Engineer: What is the target?

Analyst: It is an HTH HARE-type domain-containing protein from Mycoplasmatota, possibly just one domain of it. The site combines helical surfaces with neighbouring strands and loops.

Engineer: The target sequence is: MKTMLDLAIEFLSENKDQDYEFDQIFNHVEENLKSSWEANFVSDRNNYEQVRTKKLGELYRLLTVDGSFIRTHEGLWQLNQQKFN
The starting binder, a nanobody, is: QVQLQESGGGLVQAGGSLRLSCAASGSKRLIVIMGWYRQAPGKEREFVAGILFFEVTKYADSVKGRFTISRDNAKNTVYLQMNSLKPEDTAVYYCAVAYDGPGLEVTTPESEYDYWGQGTQVTVSS

Here is the predicted structure of the unmutated complex.
């Protein structure tokens, strides 16, 4: 199973000439992991929207601290090309 | 276009409480930071409190222990519970939101906030 990190890199790698909003990256991650999140984290006390909010936070934190990603001054995201050459 | 609608302001006696609300509508992006500023007559607008969508908070020293910020992400709504109010809390309170933040912390410079409400008056009488 691909991780959030794998999916974020995959999305940005296929589109290296463009910068993307956080939400566009998250939508790709969600499309691939939603079933797993529903199975593993949704419960009587933790509906899907609450799980999704936590996963948004996890991805935002990952993009911010991982050296594979750069935030532009417009608030868009790209791969750190120095890490992939 | 994000629209911010503030509510909950008013007149209250010292020692009292008020709860402000601000609902954001029309956003097509994740709102990373929601916060409150205030401006008293003749003074510069100052940061009061802010909160990230994953519940990291920051408070101005003058309100710590008395004010509590919280957020409902499903409703894109931020709240400010103001307890033990003092006459010096009298101000117009503004809601502000930002799509970006400097990493994992609440930013406080006004230039970092993208949208602002029109303000709600809070008046604390002695």
């Amino acid at each position: 199973m691909k991780t959030m990190l794998d999916l974020a890199i995959e999305f940005l790698s296929e589109n290296k000439d463009q910068d993307y909003e956080f939400d566009q990256i998250f939508n790709h991650v969600e499309e691939n992991l939603k079933s797993s999140w529903e199975a593993n984290f949704v419960s009587d006390r933790n509906n899907y929207e609450q799980v999704r909010t936590k996963k948004l936070g996890e991805l935002y934190r990952l993009l911010t601290v991982d050296g594979s990603f750069i935030r532009t001054h417009e608030g868009l995201w790209q791969l750190n090309q120095q890490k992939f050459n | 276009q994000v629209q911010l609608q503030e509510s909950g302001g008013g007149l209250v006696q010292a020692g009292g409480s008020l709860r402000l609300s601000c609902a954001a509508s029309g956003s097509k992006r994740l709102i990373v930071i929601m916060g409150w500023y205030r401006q008293a007559p003749g003074k510069e607008r100052e940061f009061v409190a802010g909160i990230l969508f994953f519940e990291v908070t920051k408070y101005a020293d003058s309100v710590k222990g008395r004010f509590t910020i919280s957020r409902d992400n499903a409703k894109n709504t931020v709240y400010l519970q103001m307890n033990s109010l003092k006459p010096e809390d009298t101000a117009v309170y503004y809601c502000a939101v930002a799509y970006d933040g400097p990493g994992l912390e609440v930013t406080t410079p006004e230039s970092e906030y993208d949208y602002w409400g029109q303000g709600t008056q809070v008046t604390v009488s002695s």
How should I read the results?

Analyst: All structures and shifts in binding here come from computation, not measurement. Numbering runs sequentially along each chain, with no antibody scheme. Each candidate is built on the current lead and compared with it. The first lead is the starting nanobody, which has no reliable pose.

Engineer: What does L30F/G101T do?

Analyst: Predicted binding is improved, and this becomes the current lead. A defined pose emerges. In CDR1, Phe30 packs against target Phe22, Leu56 and Tyr60, and its backbone hydrogen-bonds to Asp23. In CDR3, the Thr101 backbone bonds to target Tyr60 and Arg71. An aromatic ring plausibly suits that hydrophobic patch, though this pair doesn't separate the two contributions.

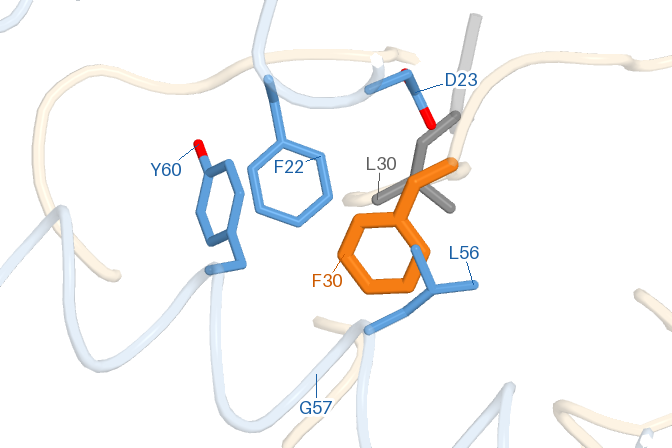
L30F beside target Phe22, Asp23, Leu56, Gly57 and Tyr60, with the old side chain gray, the new one orange and target residues blue. Only one of the repeated predictions is pictured each time, with dashes for its possible hydrogen bonds; the text counts only contacts that most of the models share.

Engineer: And L104A, in CDR3?

Analyst: It is predicted to be neutral, so the lead stays. Leu104 rests on target Tyr60 and Thr64, whereas alanine only grazes that area. The pose shifts: binder Phe30 leaves target Leu56 and Tyr60, while binder Arg29 gains a hydrogen bond to the target's Glu74 backbone. The gains and losses may cancel.

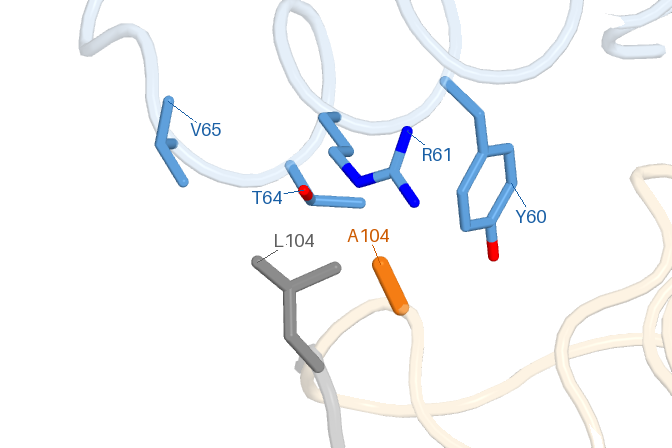
L104A with target Tyr60, Arg61, Thr64 and Val65.

Engineer: What about F30L on its own?

Analyst: It ranks lower. Leucine keeps target Phe22 but loses Leu56, Tyr60 and the backbone bond to Asp23. This isolates position 30 and suggests that the larger, flat ring spans the patch better.

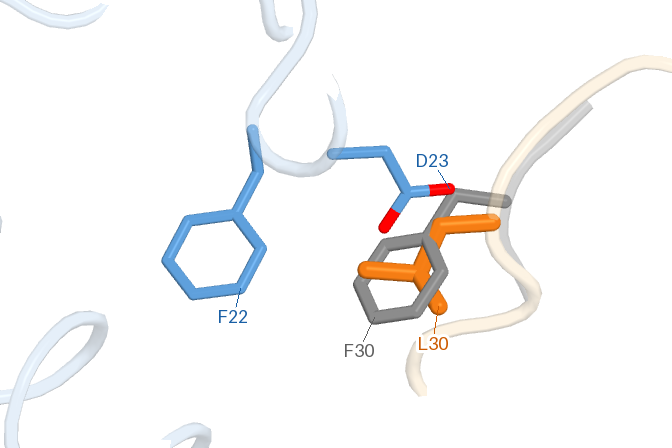
F30L near target Phe22 and Asp23, with the old binder laid onto the new pose.

Engineer: And F30L/V32P?

Analyst: Predicted affinity is lower. Leu30 retains only the backbone bond to target Asp23, and Pro32, also in CDR1, lacks valine's packing on target Tyr60. Since F30L is unfavorable alone, proline's share is unclear.

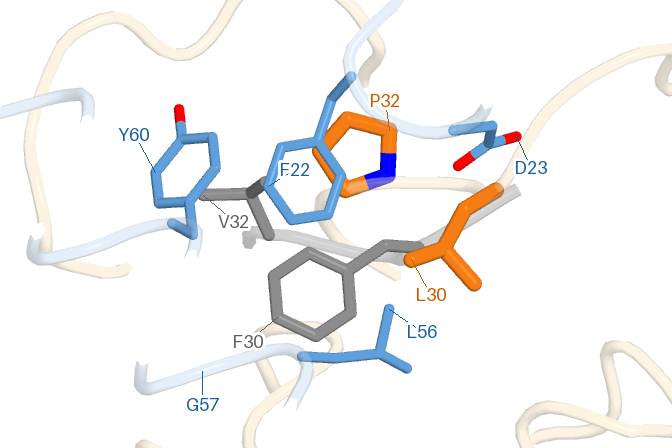
F30L/V32P with target Phe22, Asp23, Leu56, Gly57 and Tyr60.

Engineer: How does T101S fare?

Analyst: It ranks higher and is carried forward. Serine keeps the backbone bond to target Tyr60 but drops the one to Arg71, so the contacts don't explain the gain. A smaller, unbranched residue may simply fit more easily.

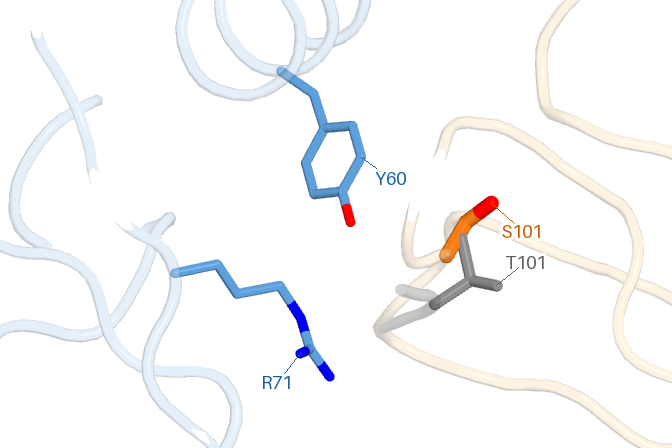
T101S with target Tyr60 and Arg71.

Engineer: What happens with R29K/F53Y?

Analyst: Predicted binding is reduced. Arg29 only brushes target Glu21 and Asp23, while lysine forms a salt bridge with Glu21. In CDR2, Phe53 lies on target Gly57 and Tyr60; tyrosine instead bonds to the Thr53 backbone and packs on Thr53, Leu56 and Gly57. The new polar contacts may not repay leaving Tyr60, but neither change can be blamed individually.

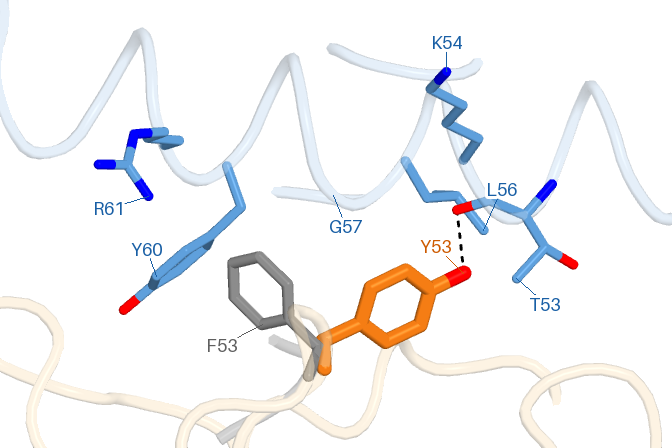
F53Y with target Thr53, Lys54, Leu56, Gly57, Tyr60 and Arg61.

Engineer: And F30Y?

Analyst: It is predicted to be strongly deleterious. In the current lead, Phe30 sits against target Phe22, Leu56, Gly57 and Tyr60; with tyrosine, no dependable pose remains. The added hydroxyl may be hard to accommodate in such nonpolar surroundings.

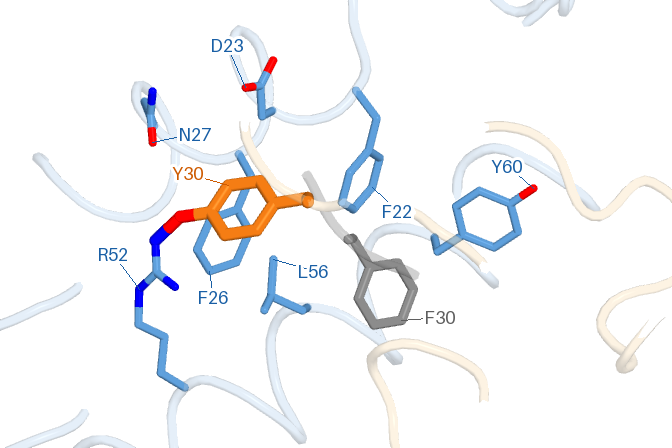
F30Y with target Phe22, Asp23, Phe26, Asn27, Arg52, Leu56 and Tyr60.

Engineer: What about F30L/Y99G?

Analyst: This candidate ranks lower. Leu30 holds target Phe22 and Asp23 but gives up Leu56, Gly57 and Tyr60. In CDR3, glycine loses Tyr99's faint contact with target Tyr60. Binder Phe53 and Phe54 find new packing, apparently too little to compensate, and glycine's own effect is unresolved.

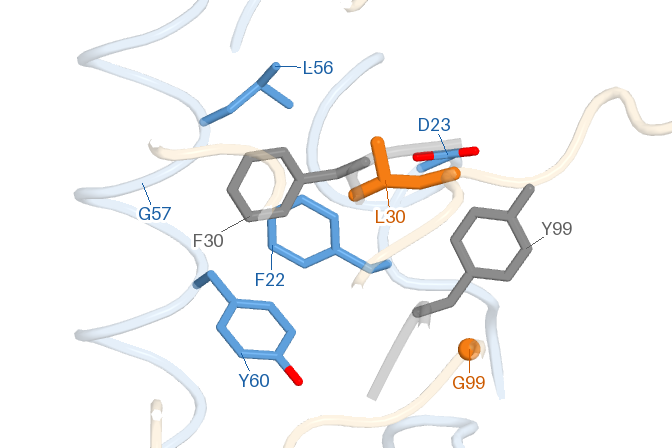
F30L/Y99G with target Phe22, Asp23, Leu56, Gly57 and Tyr60.

Engineer: What does R29F do?

Analyst: Predicted affinity is much lower, and the pose becomes uncertain. Arg29's light contacts hardly explain so large a drop. Its positive charge may matter near acidic target Glu21 and Asp23.

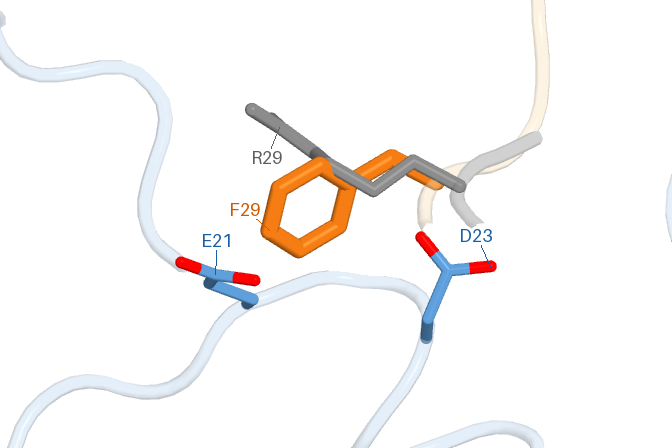
R29F near target Glu21 and Asp23, with the variant laid onto the earlier design's pose.

Engineer: And V32I/L104P?

Analyst: It ranks far lower, with no trustworthy pose. In the lead, both binder residues pack on target Tyr60, and Leu104 also reaches Thr64. Isoleucine might crowd the tyrosine, or proline might distort CDR3; the pair cannot tell us which.

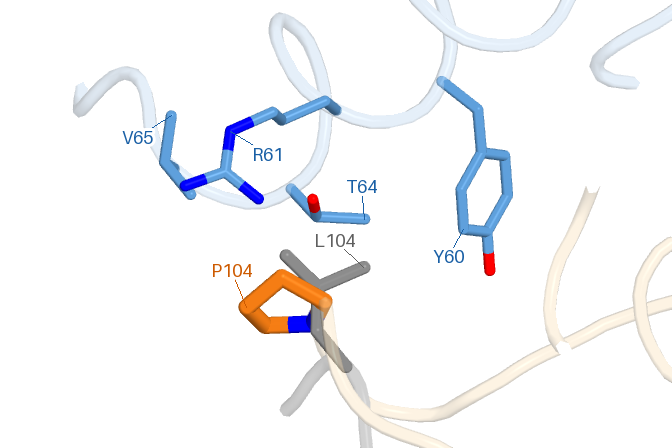
L104P with target Tyr60, Arg61, Thr64 and Val65.

Engineer: How about R29Y?

Analyst: Predicted binding is sharply reduced, again without a settled pose. Tyrosine can hydrogen-bond, but that apparently cannot replace a flexible, positive side chain beside target Glu21 and Asp23.

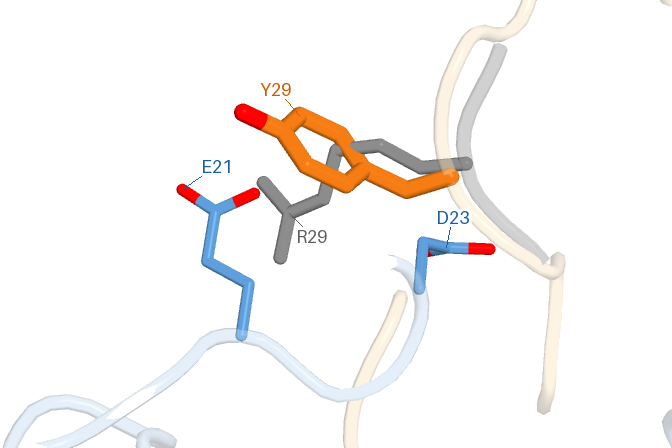
R29Y near target Glu21 and Asp23, with the variant laid onto the earlier design's pose.

Engineer: What comes of D100I/L104A?

Analyst: The pair is predicted to be beneficial and becomes the current lead. In CDR3, Asp100 has a hydrogen bond to target Tyr60 and a salt bridge with Arg71. Isoleucine trades these for packing on Arg71 and Gly75, while Ala104 keeps Tyr60 but not Thr64. The pose shifts: binder Arg29 engages target Glu74, and binder Phe30 leaves Leu56 and Gly57, moving its backbone bond from Asp23 to Glu21. L104A's earlier neutrality hints at a role for isoleucine, but that was on a different lead.

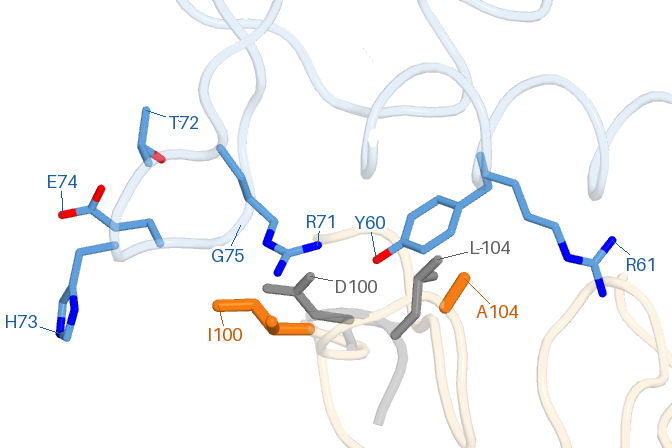
D100I/L104A with target Tyr60, Arg61, Arg71, Thr72, His73, Glu74 and Gly75.

Engineer: And R29W/F30W?

Analyst: It ranks far lower, and no convincing pose is left. In the lead, Arg29 forms a salt bridge with target Glu21 and bonds to the Glu74 backbone, while Phe30 packs along target Glu21, Phe22 and Asp23. The tryptophans remove a charge and add bulk, and either could be responsible.

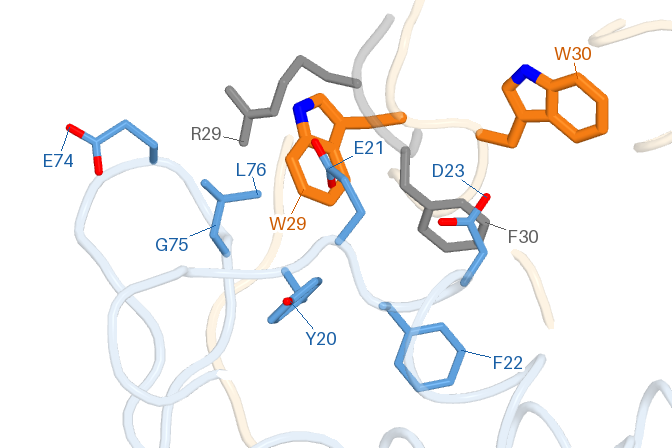
R29W/F30W near target Tyr20, Glu21, Phe22, Asp23, Glu74, Gly75 and Leu76, with the variant laid onto the earlier design's pose.

Engineer: What about E55L/S101A?

Analyst: Predicted affinity is higher, and both changes are kept. In CDR2, leucine packs on target Thr53 as glutamate does, perhaps more comfortably without the charge. Ala101 retains serine's packing and backbone bond with target Tyr60, though not the bond to Arg71 present in this pose. The hydroxyl seems dispensable, but the credit can't be divided.

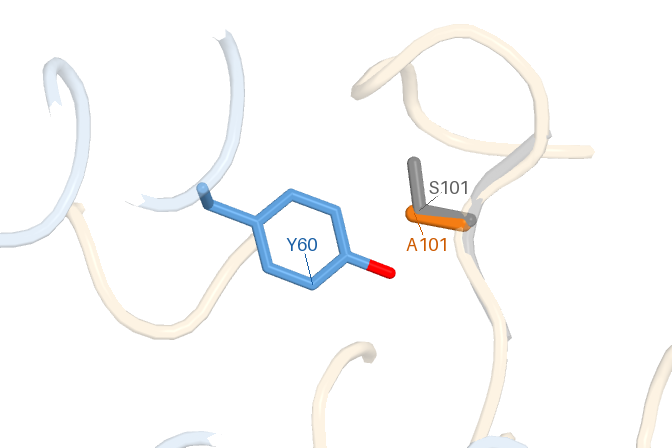
S101A with target Tyr60.

Engineer: Does P109K matter?

Analyst: Predicted binding is essentially unchanged, and the lead stands. Neither proline nor lysine at this CDR3 position makes lasting contact with the target.

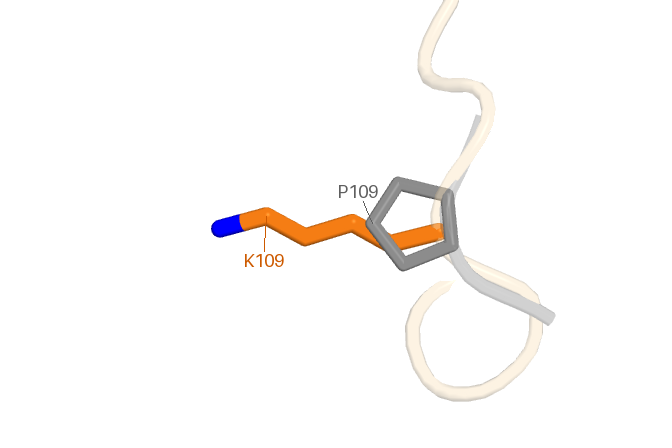
P109K, with no target residue close enough to draw.

Engineer: And K28M, in CDR1?

Analyst: It is predicted to be highly deleterious. Methionine loses lysine's marginal contact with target Glu21, and binder Ala104 comes off target Arg61. Those small losses don't account for the size of the effect.

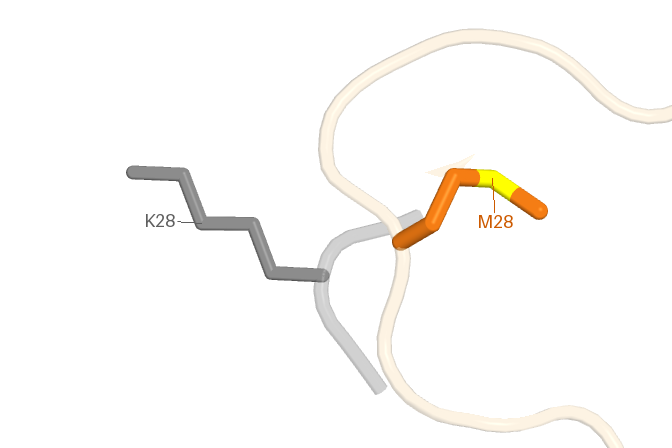
K28M, with the old binder laid onto the new pose and no target residue close enough to draw.

Engineer: What about K28T?

Analyst: It ranks higher and takes over as the current lead. Threonine, like lysine, only skims target Glu21, while neighbouring binder Arg29 shifts its packing from target Glu74 to Leu76. Positive charge is thus not required at 28. An effect on loop shape is possible, but the contacts don't settle it.

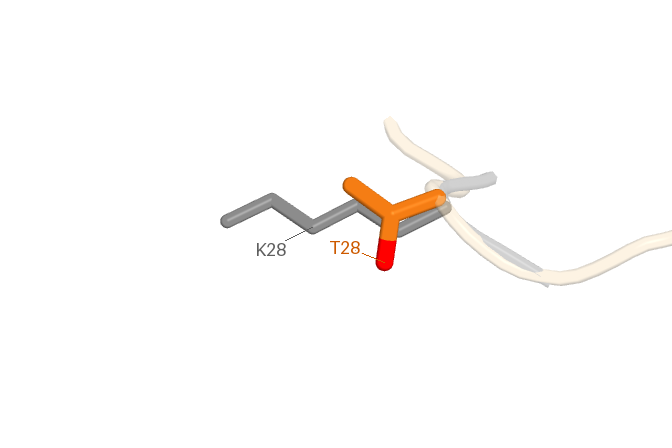
K28T, with no target residue close enough to draw.

Engineer: And F30R/I100D?

Analyst: Predicted binding is greatly reduced. Arg30 forms a salt bridge with target Asp23 but loses phenylalanine's contacts with Glu21 and Phe22. Asp100 regains its bonds to target Tyr60 and Arg71 but lacks the packing on Gly75. Binder Arg29 also ends up near target Arg71, a like charge. Together, the new salt bridges seem a poor exchange for nonpolar packing.

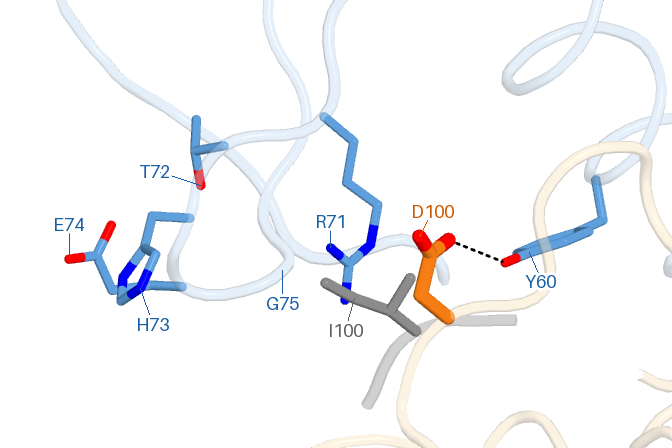
I100D with target Tyr60, Arg71, Thr72, His73, Glu74 and Gly75.

Engineer: Which design is best overall?

Analyst: The one carrying K28T/L30F/E55L/D100I/G101A/L104A. It ranks far above the start and has a confidently predicted interface. Its sequence is: QVQLQESGGGLVQAGGSLRLSCAASGSTRFIVIMGWYRQAPGKEREFVAGILFFLVTKYADSVKGRFTISRDNAKNTVYLQMNSLKPEDTAVYYCAVAYIAPGAEVTTPESEYDYWGQGTQVTVSS

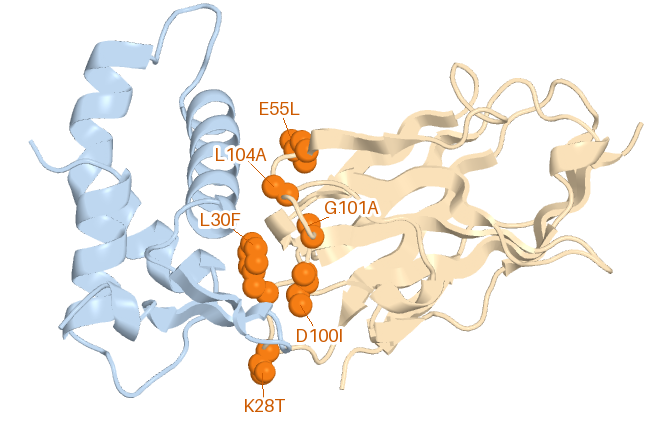
The whole final complex, with the target pale blue, the binder pale orange and side chains that differ from the start as orange spheres.

Engineer: So what does this target want from a binder?

Analyst: The predictions favor nonpolar packing with a well-placed positive charge. In CDR1, that means Arg29 reaching target Glu21 and the Glu74 backbone, and Phe30 against target Phe22. Target Tyr60 is the hub, contacted by binder Val32, Phe53, Phe54, Ala101 and Ala104, with the two phenylalanines also covering target Leu56. The favored design puts hydrophobic Leu55 on target Thr53 and Ile100 on target Arg71 and Gly75, though each arrives with another change. Small side chains suit binder position 101, and threonine suits 28.

The predictions argue against aromatics at binder position 29, leucine or tyrosine at 30, and methionine at 28. Tryptophan or arginine at 30 and proline at 32 or 104 also fare poorly, though only seen in pairs. A new salt bridge that costs packing is no assurance of better predicted binding.